Researcher: One glutamate stands out on this target, a bacterial reactive intermediate/imine deaminase: it sits in a loop and forms a salt bridge with the starting nanobody.

The target sequence is: MQIYAQTEEAPRPVAQYSQSRMTASGILFVSGQIPINPETGELLKGDIKAETNQVMKNIGAILEANEMSYSDIVKCTVFLTDIRDYSAMNEVYGSFFKDHFPAREAIEVVNLPLGASIEISAIASK

The starting nanobody is: QVQLQESGGGLVQAGGSLRLSCAASGTTLIPFFSGWYRQAPGKEREFVAAIFLGGGTNYADSVKGRFTISRDNAKNTVYLQMNSLKPEDTAVYYCAVRFVDEDWTKLDLYWGQGTQVTVSS

The predicted pose of the binder on its target:
């Protein structure tokens, strides 16, 4: 068992959060995803469609690691820094679902981490 | 000053194993992103594996199932366990890390100097 102590002499995490958490009843909470390229660690900017695609793929990878798929998503929350991106975002977002869509809200916020234009969190359940 | 020190490279026969280490010094922050890349002579640098602060990992198809990336936060060190090595894995391996600032406004990229891995047939 590794014990982690927070001191000025030891490494400190920048943020304390999990990529996802599963309840005992099987509900998966996926931390908000921004369009980070998983191979370079860079944030995609300047193309809301490409950004949405990357965010949805990042969510998909987390679902797959937990033996779930997009069809298991029951709720998404979409954060945009410009609500005028809604239609372009929605076109790409919708392409990840076949028969039914999760419950959803989409809201405009002042800022997102690293200056991202979009962030999406998800809740999934089998 | 943030500095990255790779170690663990060397010569190994095909089928063998090596464990690469990349230790960060000059900071108490844990990287948002840590990655391993490799460059064989005459080829472009290519992605090998990455681990994010939240624990998510990603691997190049050519190394899936053989390589494992991990991180020891107490030592501020990222590891690459390389099993079932093949001659085509011969390359200089580089680590790179990205730190995010406290307010999450920018990412700072740092590279190591590289460590040679040579796999003989």
């Amino acid at each position: 068992m590794q014990i982690y102590a927070q001191t000025e002499e030891a490494p400190r995490p920048v943020a304390q959060y999990s990529q996802s958490r599963m309840t005992a009843s099987g509900i998966l909470f996926v931390s908000g995803q921004i369009p980070i390229n998983p191979e370079t660690g860079e944030l995609l900017k300047g193309d809301i469609k490409a950004e949405t695609n990357q965010v949805m793929k990042n969510i998909g990878a987390i679902l797959e690691a937990n033996e779930m798929s997009y069809s298991d998503i029951v709720k998404c929350t979409v954060f945009l820094t410009d609500i005028r991106d809604y239609s372009a975002m929605n076109e790409v977002y919708g392409s990840f679902f076949k028969d039914h869509f999760p419950a959803r809200e989409a809201i405009e916020v002042v800022n997102l981490p690293l200056g991202a234009s979009i962030e999406i969190s998800a809740i999934a359940s089998k | 000053q943030v500095q990255l020190q790779e170690s663990g490279g060397g010569l190994v026969q095909a089928g063998g194993s090596l464990r690469l280490s990349c230790a960060a010094s000059g900071t108490t922050l844990i990287p948002f992103f840590s990655g391993w890349y490799r460059q064989a002579p005459g080829k472009e640098r290519e992605f090998v594996a990455a681990i994010f602060l939240g624990g998510g990992t990603n691997y190049a198809d050519s190394v899936k199932g053989r390589f494992t990336i991990s991180r020891d936060n107490a030592k501020n060190t990222v590891y690459l366990q390389m099993n079932s090595l093949k001659p085509e894995d011969t390359a200089v391996y580089y680590c790179a890390v990205r730190f995010v600032d406290e307010d999450w406004t920018k990412l700072d990229l740092y590279w190591g100097q590289g460590t040679q891995v040579t796999v003989s047939s």

What surrounds that glutamate?

Modeller: It is Glu42, in a loop running from target Ile36 through Pro38, Glu39, Thr40 and Gly41. The nanobody also reaches target Pro113 and Leu114, and the stretch around Val14. Numbering is sequential along each chain, with no antibody scheme. All structures and changes in binding here come from computation, not experiment.

Researcher: What happens with tryptophan 104 to phenylalanine? In CDR3, Trp104 rests on target Pro113 and makes a backbone hydrogen bond with Leu114.

Modeller: Computed binding goes down sharply, and no reliable pose emerges. The smaller ring may cover too little of this nonpolar patch.

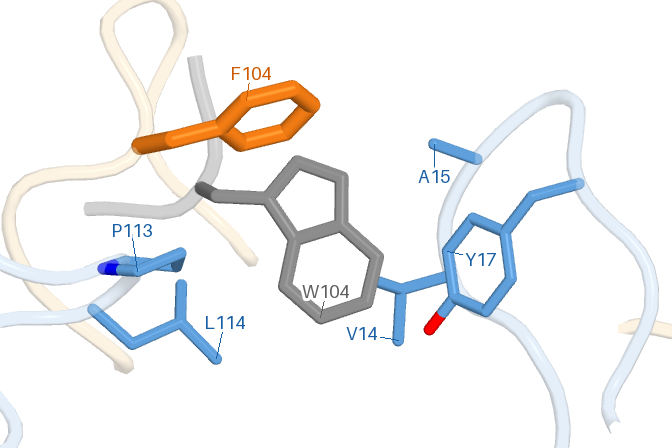
Tryptophan 104 to phenylalanine near Pro113 and Leu114, with the old side chain gray, the new one orange and target residues blue. These views use one predicted model apiece and draw its polar contacts as dashes; some don't hold up in repeat predictions, and the text doesn't count them.

Researcher: In CDR2, Leu53 lies against target Ala15. How does leucine 53 to arginine fare?

Modeller: It is predicted to be harmful. The arginine finds no consistent partner, the nanobody shifts, and its Trp104 leaves target Pro113. A long, charged side chain probably suits the alanine's methyl group poorly.

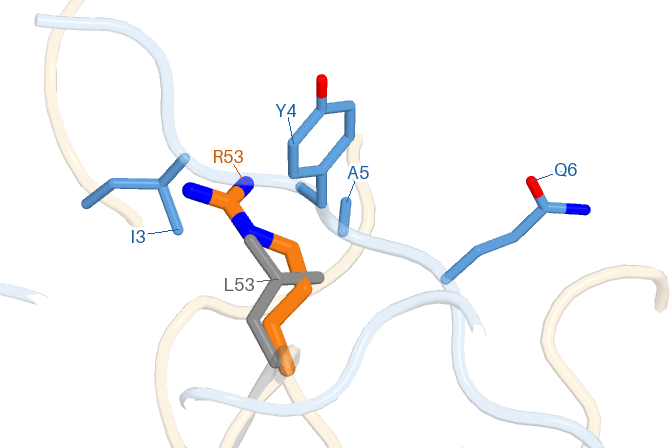
Leucine 53 to arginine, with target Ile3, Tyr4, Ala5 and Gln6.

Researcher: And tryptophan 104 to arginine, at the contact with target Pro113 and Leu114?

Modeller: This variant is predicted to bind far more weakly, with no dependable pose. Arginine has the reach, but presumably cannot replace a broad ring against nonpolar neighbours.

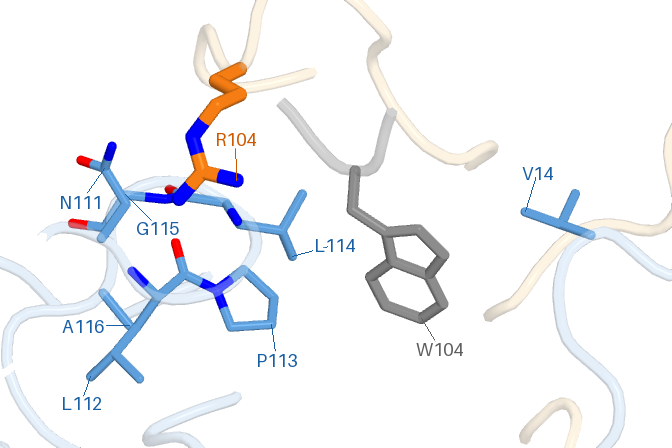
Tryptophan 104 to arginine beside target Pro113 and Leu114.

Researcher: Lys106 in CDR3 only grazes target Leu114. What about lysine 106 to threonine?

Modeller: Computed binding goes down. The threonine brushes target Gly41 and Leu114 in a shifted pose. Binder Phe32 gains contact with Leu114, while binder Asn58 and Arg98 gain hydrogen bonds to the target backbone at Pro38 and Gly41. However, binder Trp104 and Leu107 lose their hold on Pro113 and Leu114, which seems to outweigh those gains.

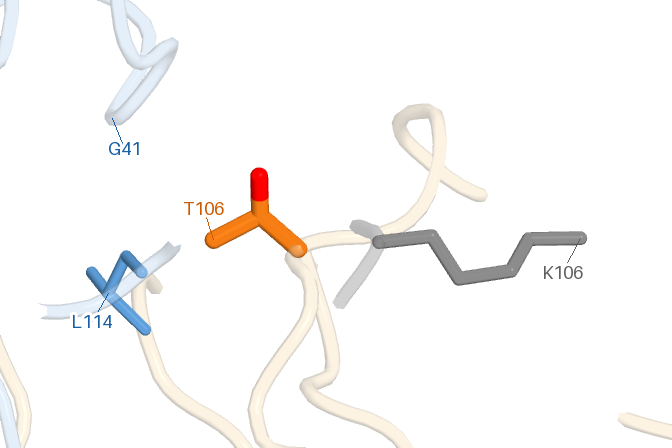
Lysine 106 to threonine near target Gly41 and Leu114.

Researcher: Phe33 in CDR1 lies across target Glu39, Thr40 and Gly41. Does phenylalanine 33 to arginine help?

Modeller: It is predicted to be very harmful, leaving the pose uncertain. Despite the nearby glutamate, a flat ring on the loop may matter more than an opposite charge.

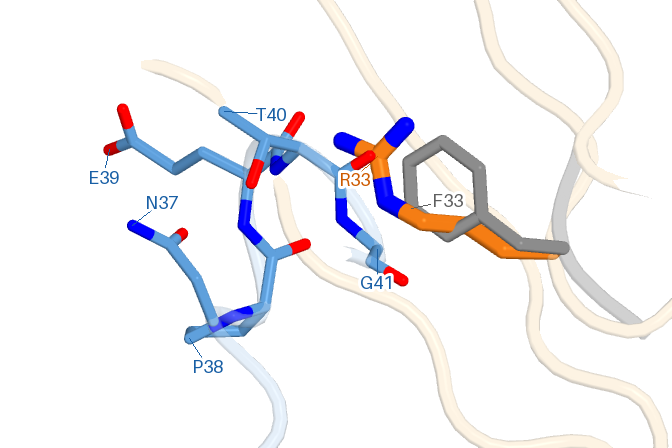
Phenylalanine 33 to arginine beside target Glu39, Thr40 and Gly41.

Researcher: Its neighbour Phe32 presses on target Ile36. What follows from phenylalanine 32 to serine?

Modeller: Computed binding drops steeply, and the complex has no trustworthy arrangement. Small, polar serine likely leaves the isoleucine without a hydrophobic partner.

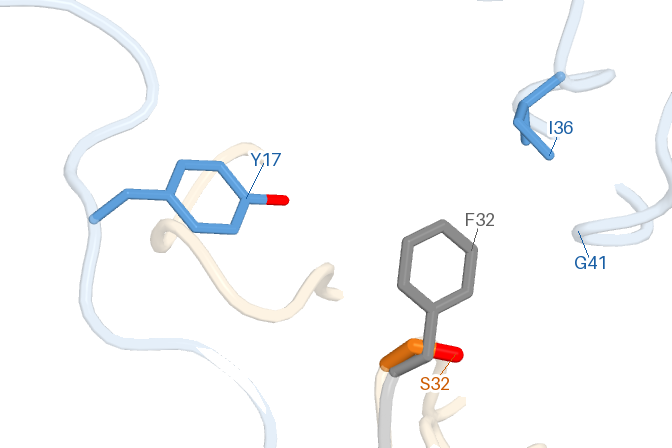
Phenylalanine 32 to serine, with target Tyr17, Ile36 and Gly41.

Researcher: Asp101 in CDR3 has no lasting contact with the target. How about aspartate 101 to tryptophan?

Modeller: Much weaker binding is predicted, without a settled pose. The contacts do not explain this.

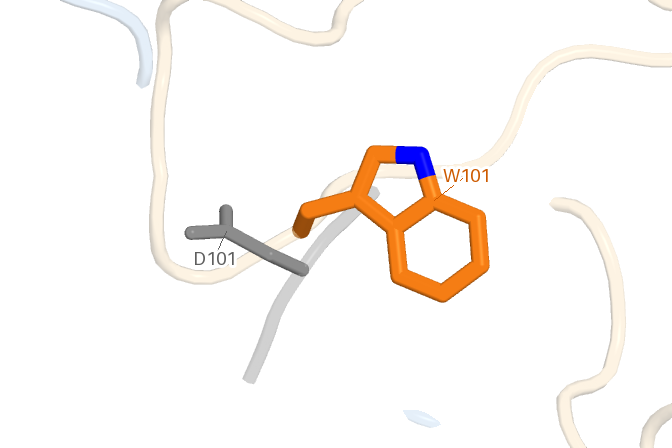
Aspartate 101 to tryptophan, with no target residue close enough to draw.

Researcher: What does glycine 54 to serine do? This CDR2 glycine lightly touches target Tyr17 and Gln19.

Modeller: Computed binding goes down a long way, and no clear pose remains. There may be no room for a side chain, or the turn may need backbone angles that glycine adopts most easily.

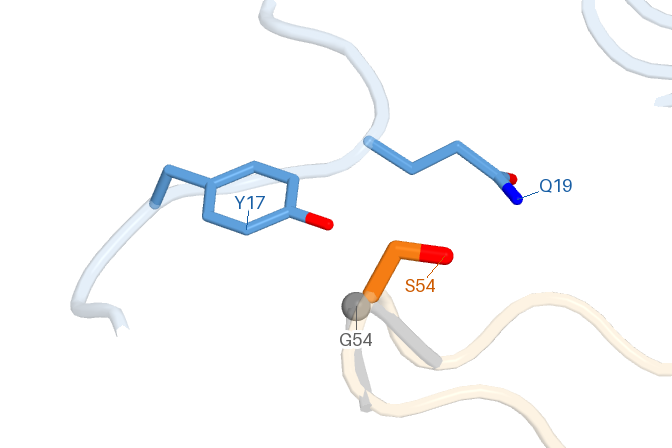
Glycine 54 to serine near target Tyr17 and Gln19.

Researcher: And aspartate 101 to glycine, removing a side chain that stays clear of the target?

Modeller: That is predicted to be very harmful, with the pose unresolved. Since both a bulky and a minimal replacement fare badly, the aspartate may help shape CDR3, though no target contact shows this.

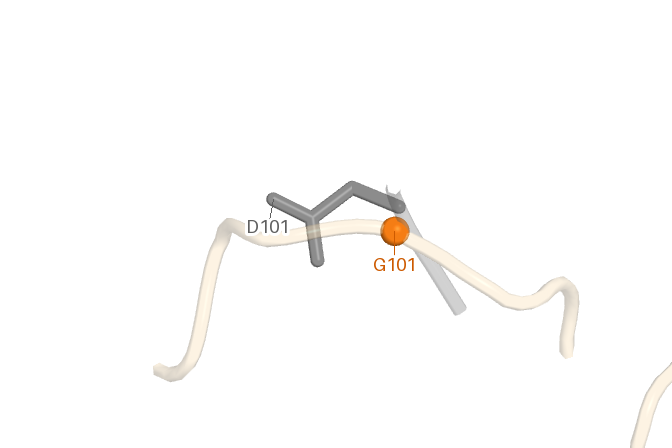
Aspartate 101 to glycine, with no target residue near enough to appear.

Researcher: Leu107 in CDR3 sits against target Leu114. Is leucine 107 to methionine tolerated?

Modeller: The variant is predicted to bind much more weakly and has no convincing pose. Both side chains are hydrophobic, so leucine's branched shape may be what fits. None of these substitutions is kept, and the parent sequence is still the starting one.

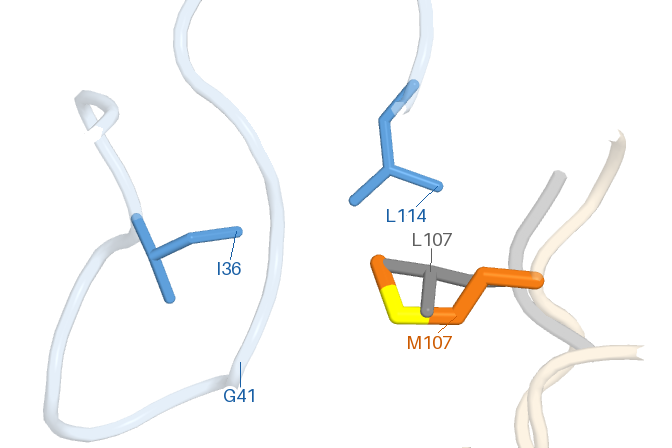
Leucine 107 to methionine, with target Ile36, Gly41 and Leu114.

Researcher: Asn58 in CDR2 just skims target Pro38 and Glu39. What about asparagine 58 to threonine?

Modeller: Computed binding goes up. The threonine settles against Pro38, where its methyl group plausibly suits the nonpolar ring better than an amide does. Thr58 joins the parent sequence.

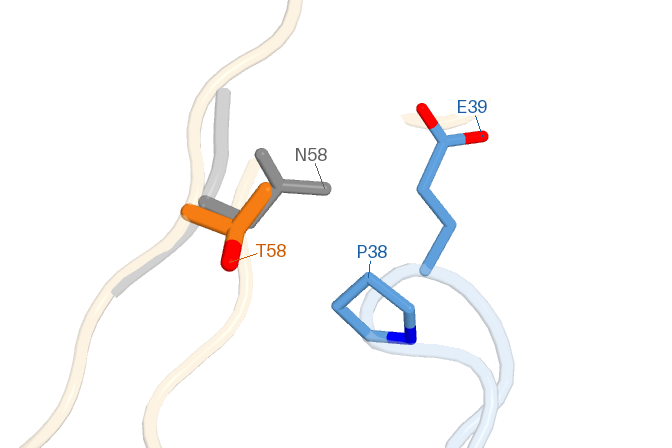
Asparagine 58 to threonine beside target Pro38 and Glu39.

Researcher: In this parent, Trp104 touches target Val14 as well as Pro113, and keeps its backbone bond to Leu114. How does tryptophan 104 to phenylalanine fare here?

Modeller: It is predicted to be harmful, though less severely than before. Phenylalanine retains the Pro113 contact and the backbone bond but misses Val14. The pose moves, binder Leu29 also leaves Val14, and binder Gly54 loses a backbone hydrogen bond that the parent makes with target Gln19. Tryptophan's larger surface seems to hold the arrangement together, so it stays.

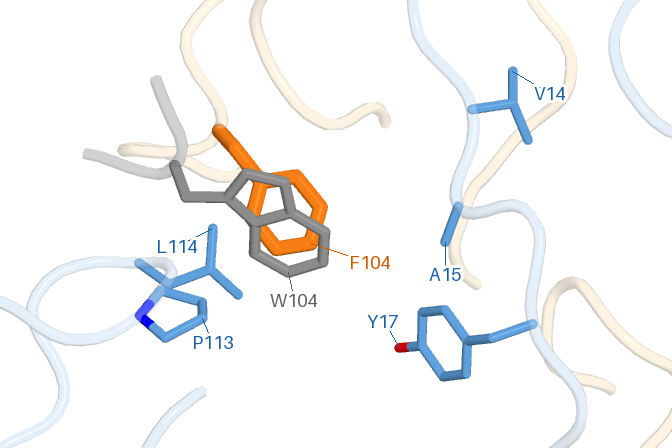
Tryptophan 104 to phenylalanine among target Val14, Pro113 and Leu114.

Researcher: Phe52 in CDR2 contacts target Ile36, Pro38 and Gly41. What is the effect of phenylalanine 52 to leucine?

Modeller: This variant is predicted to bind more tightly. Yet the leucine only brushes Ile36, and binder Leu29 loses target Val14 as the pose shifts. The contacts do not account for the gain, although less bulk might let the nanobody seat more comfortably. The parent sequence now carries Leu52 and Thr58.

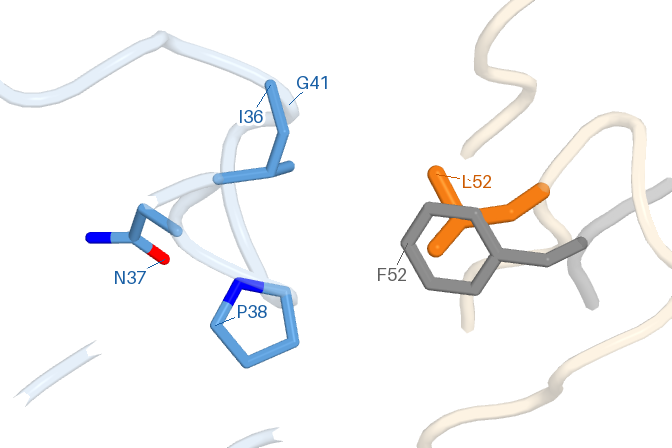
Phenylalanine 52 to leucine, with target Ile36, Pro38 and Gly41.

Researcher: Arg98 in CDR3 makes the salt bridge to target Glu42, lies against Gly41 and Glu42, and hydrogen bonds to the Thr40 backbone. What about arginine 98 to tyrosine?

Modeller: Computed binding goes down. Tyrosine still leans on Gly41 and Glu42, but the salt bridge and hydrogen bond are gone, which probably explains the decline.

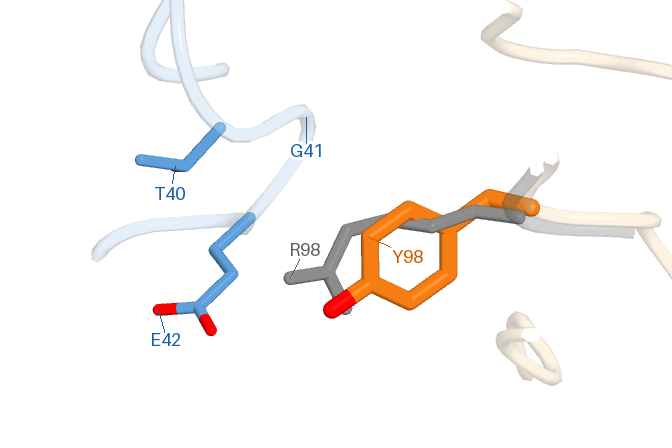
Arginine 98 to tyrosine beside target Thr40, Gly41 and Glu42.

Researcher: And phenylalanine 33 to aspartate, replacing the ring that covers target Glu39, Thr40 and Gly41?

Modeller: It is predicted to be very harmful, and the pose becomes unreliable. Aspartate could repel Glu39, but arginine also fares badly here, so loss of the ring is the likelier shared cause.

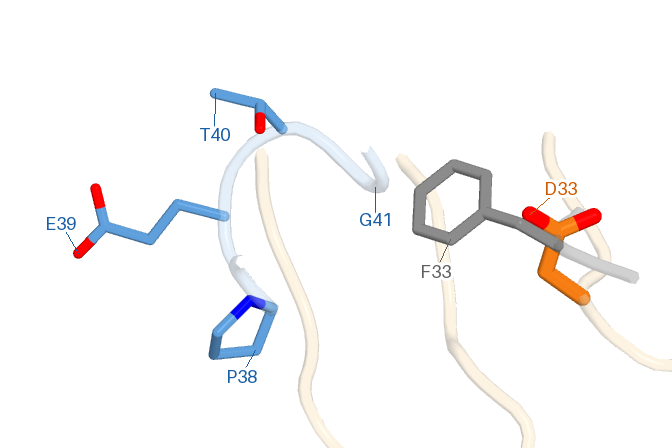
Phenylalanine 33 to aspartate, with target Pro38, Glu39, Thr40 and Gly41.

Researcher: What does arginine 98 to phenylalanine do to the contacts with target Thr40, Gly41 and Glu42?

Modeller: Far weaker binding is predicted, with no credible pose. Like tyrosine, phenylalanine cannot pair with the glutamate. It also lacks a hydroxyl, which may make it a still poorer match for this polar spot.

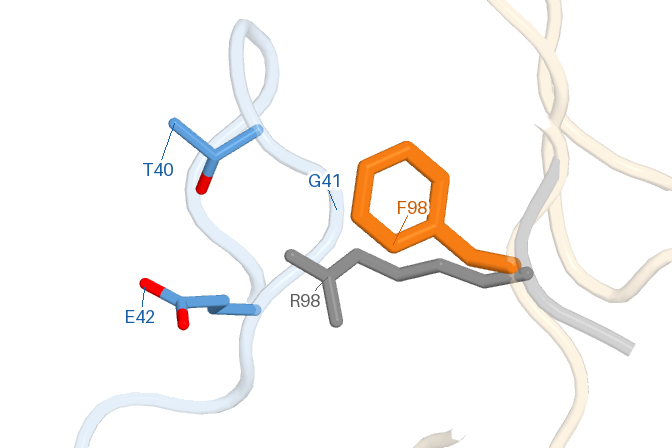
Arginine 98 to phenylalanine near target Thr40, Gly41 and Glu42.

Researcher: Which design comes out best overall?

Modeller: The one combining asparagine 58 to threonine with phenylalanine 52 to leucine. It is predicted to bind far more tightly than the start, and its modelled interface is confident.

Its sequence is: QVQLQESGGGLVQAGGSLRLSCAASGTTLIPFFSGWYRQAPGKEREFVAAILLGGGTTYADSVKGRFTISRDNAKNTVYLQMNSLKPEDTAVYYCAVRFVDEDWTKLDLYWGQGTQVTVSS

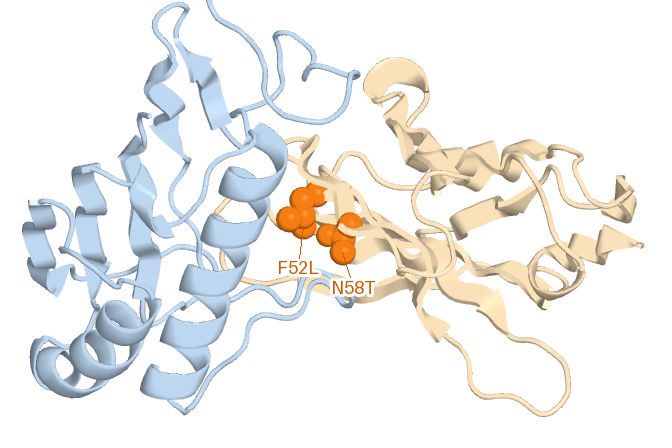
The whole final complex, with the target pale blue, the binder pale orange and side chains that differ from the start as orange spheres.

Researcher: So what does this target want from a binder?

Modeller: Along the target loop from Ile36 to Glu42, the predictions favor aromatic rings at binder positions 32 and 33, threonine at 58 against Pro38, and arginine at 98 for Glu42 and the Thr40 backbone. At 52 they prefer leucine to phenylalanine. Framework Tyr37 and Phe47 also contact target Glu39, though neither is varied.

At target Pro113 and Leu114, they favor the binder's broad Trp104 and branched Leu107, with Phe32 also reaching Leu114. Binder position 54 fares better as glycine, its backbone bonded to target Gln19.

The predictions argue against replacing nonpolar contacts at binder positions 33, 53 and 104 with charges, shrinking Phe32 or Trp104, or trading Arg98 for a ring. They also favor keeping the nanobody's Asp101 and Lys106, even though these make little or no contact with the target.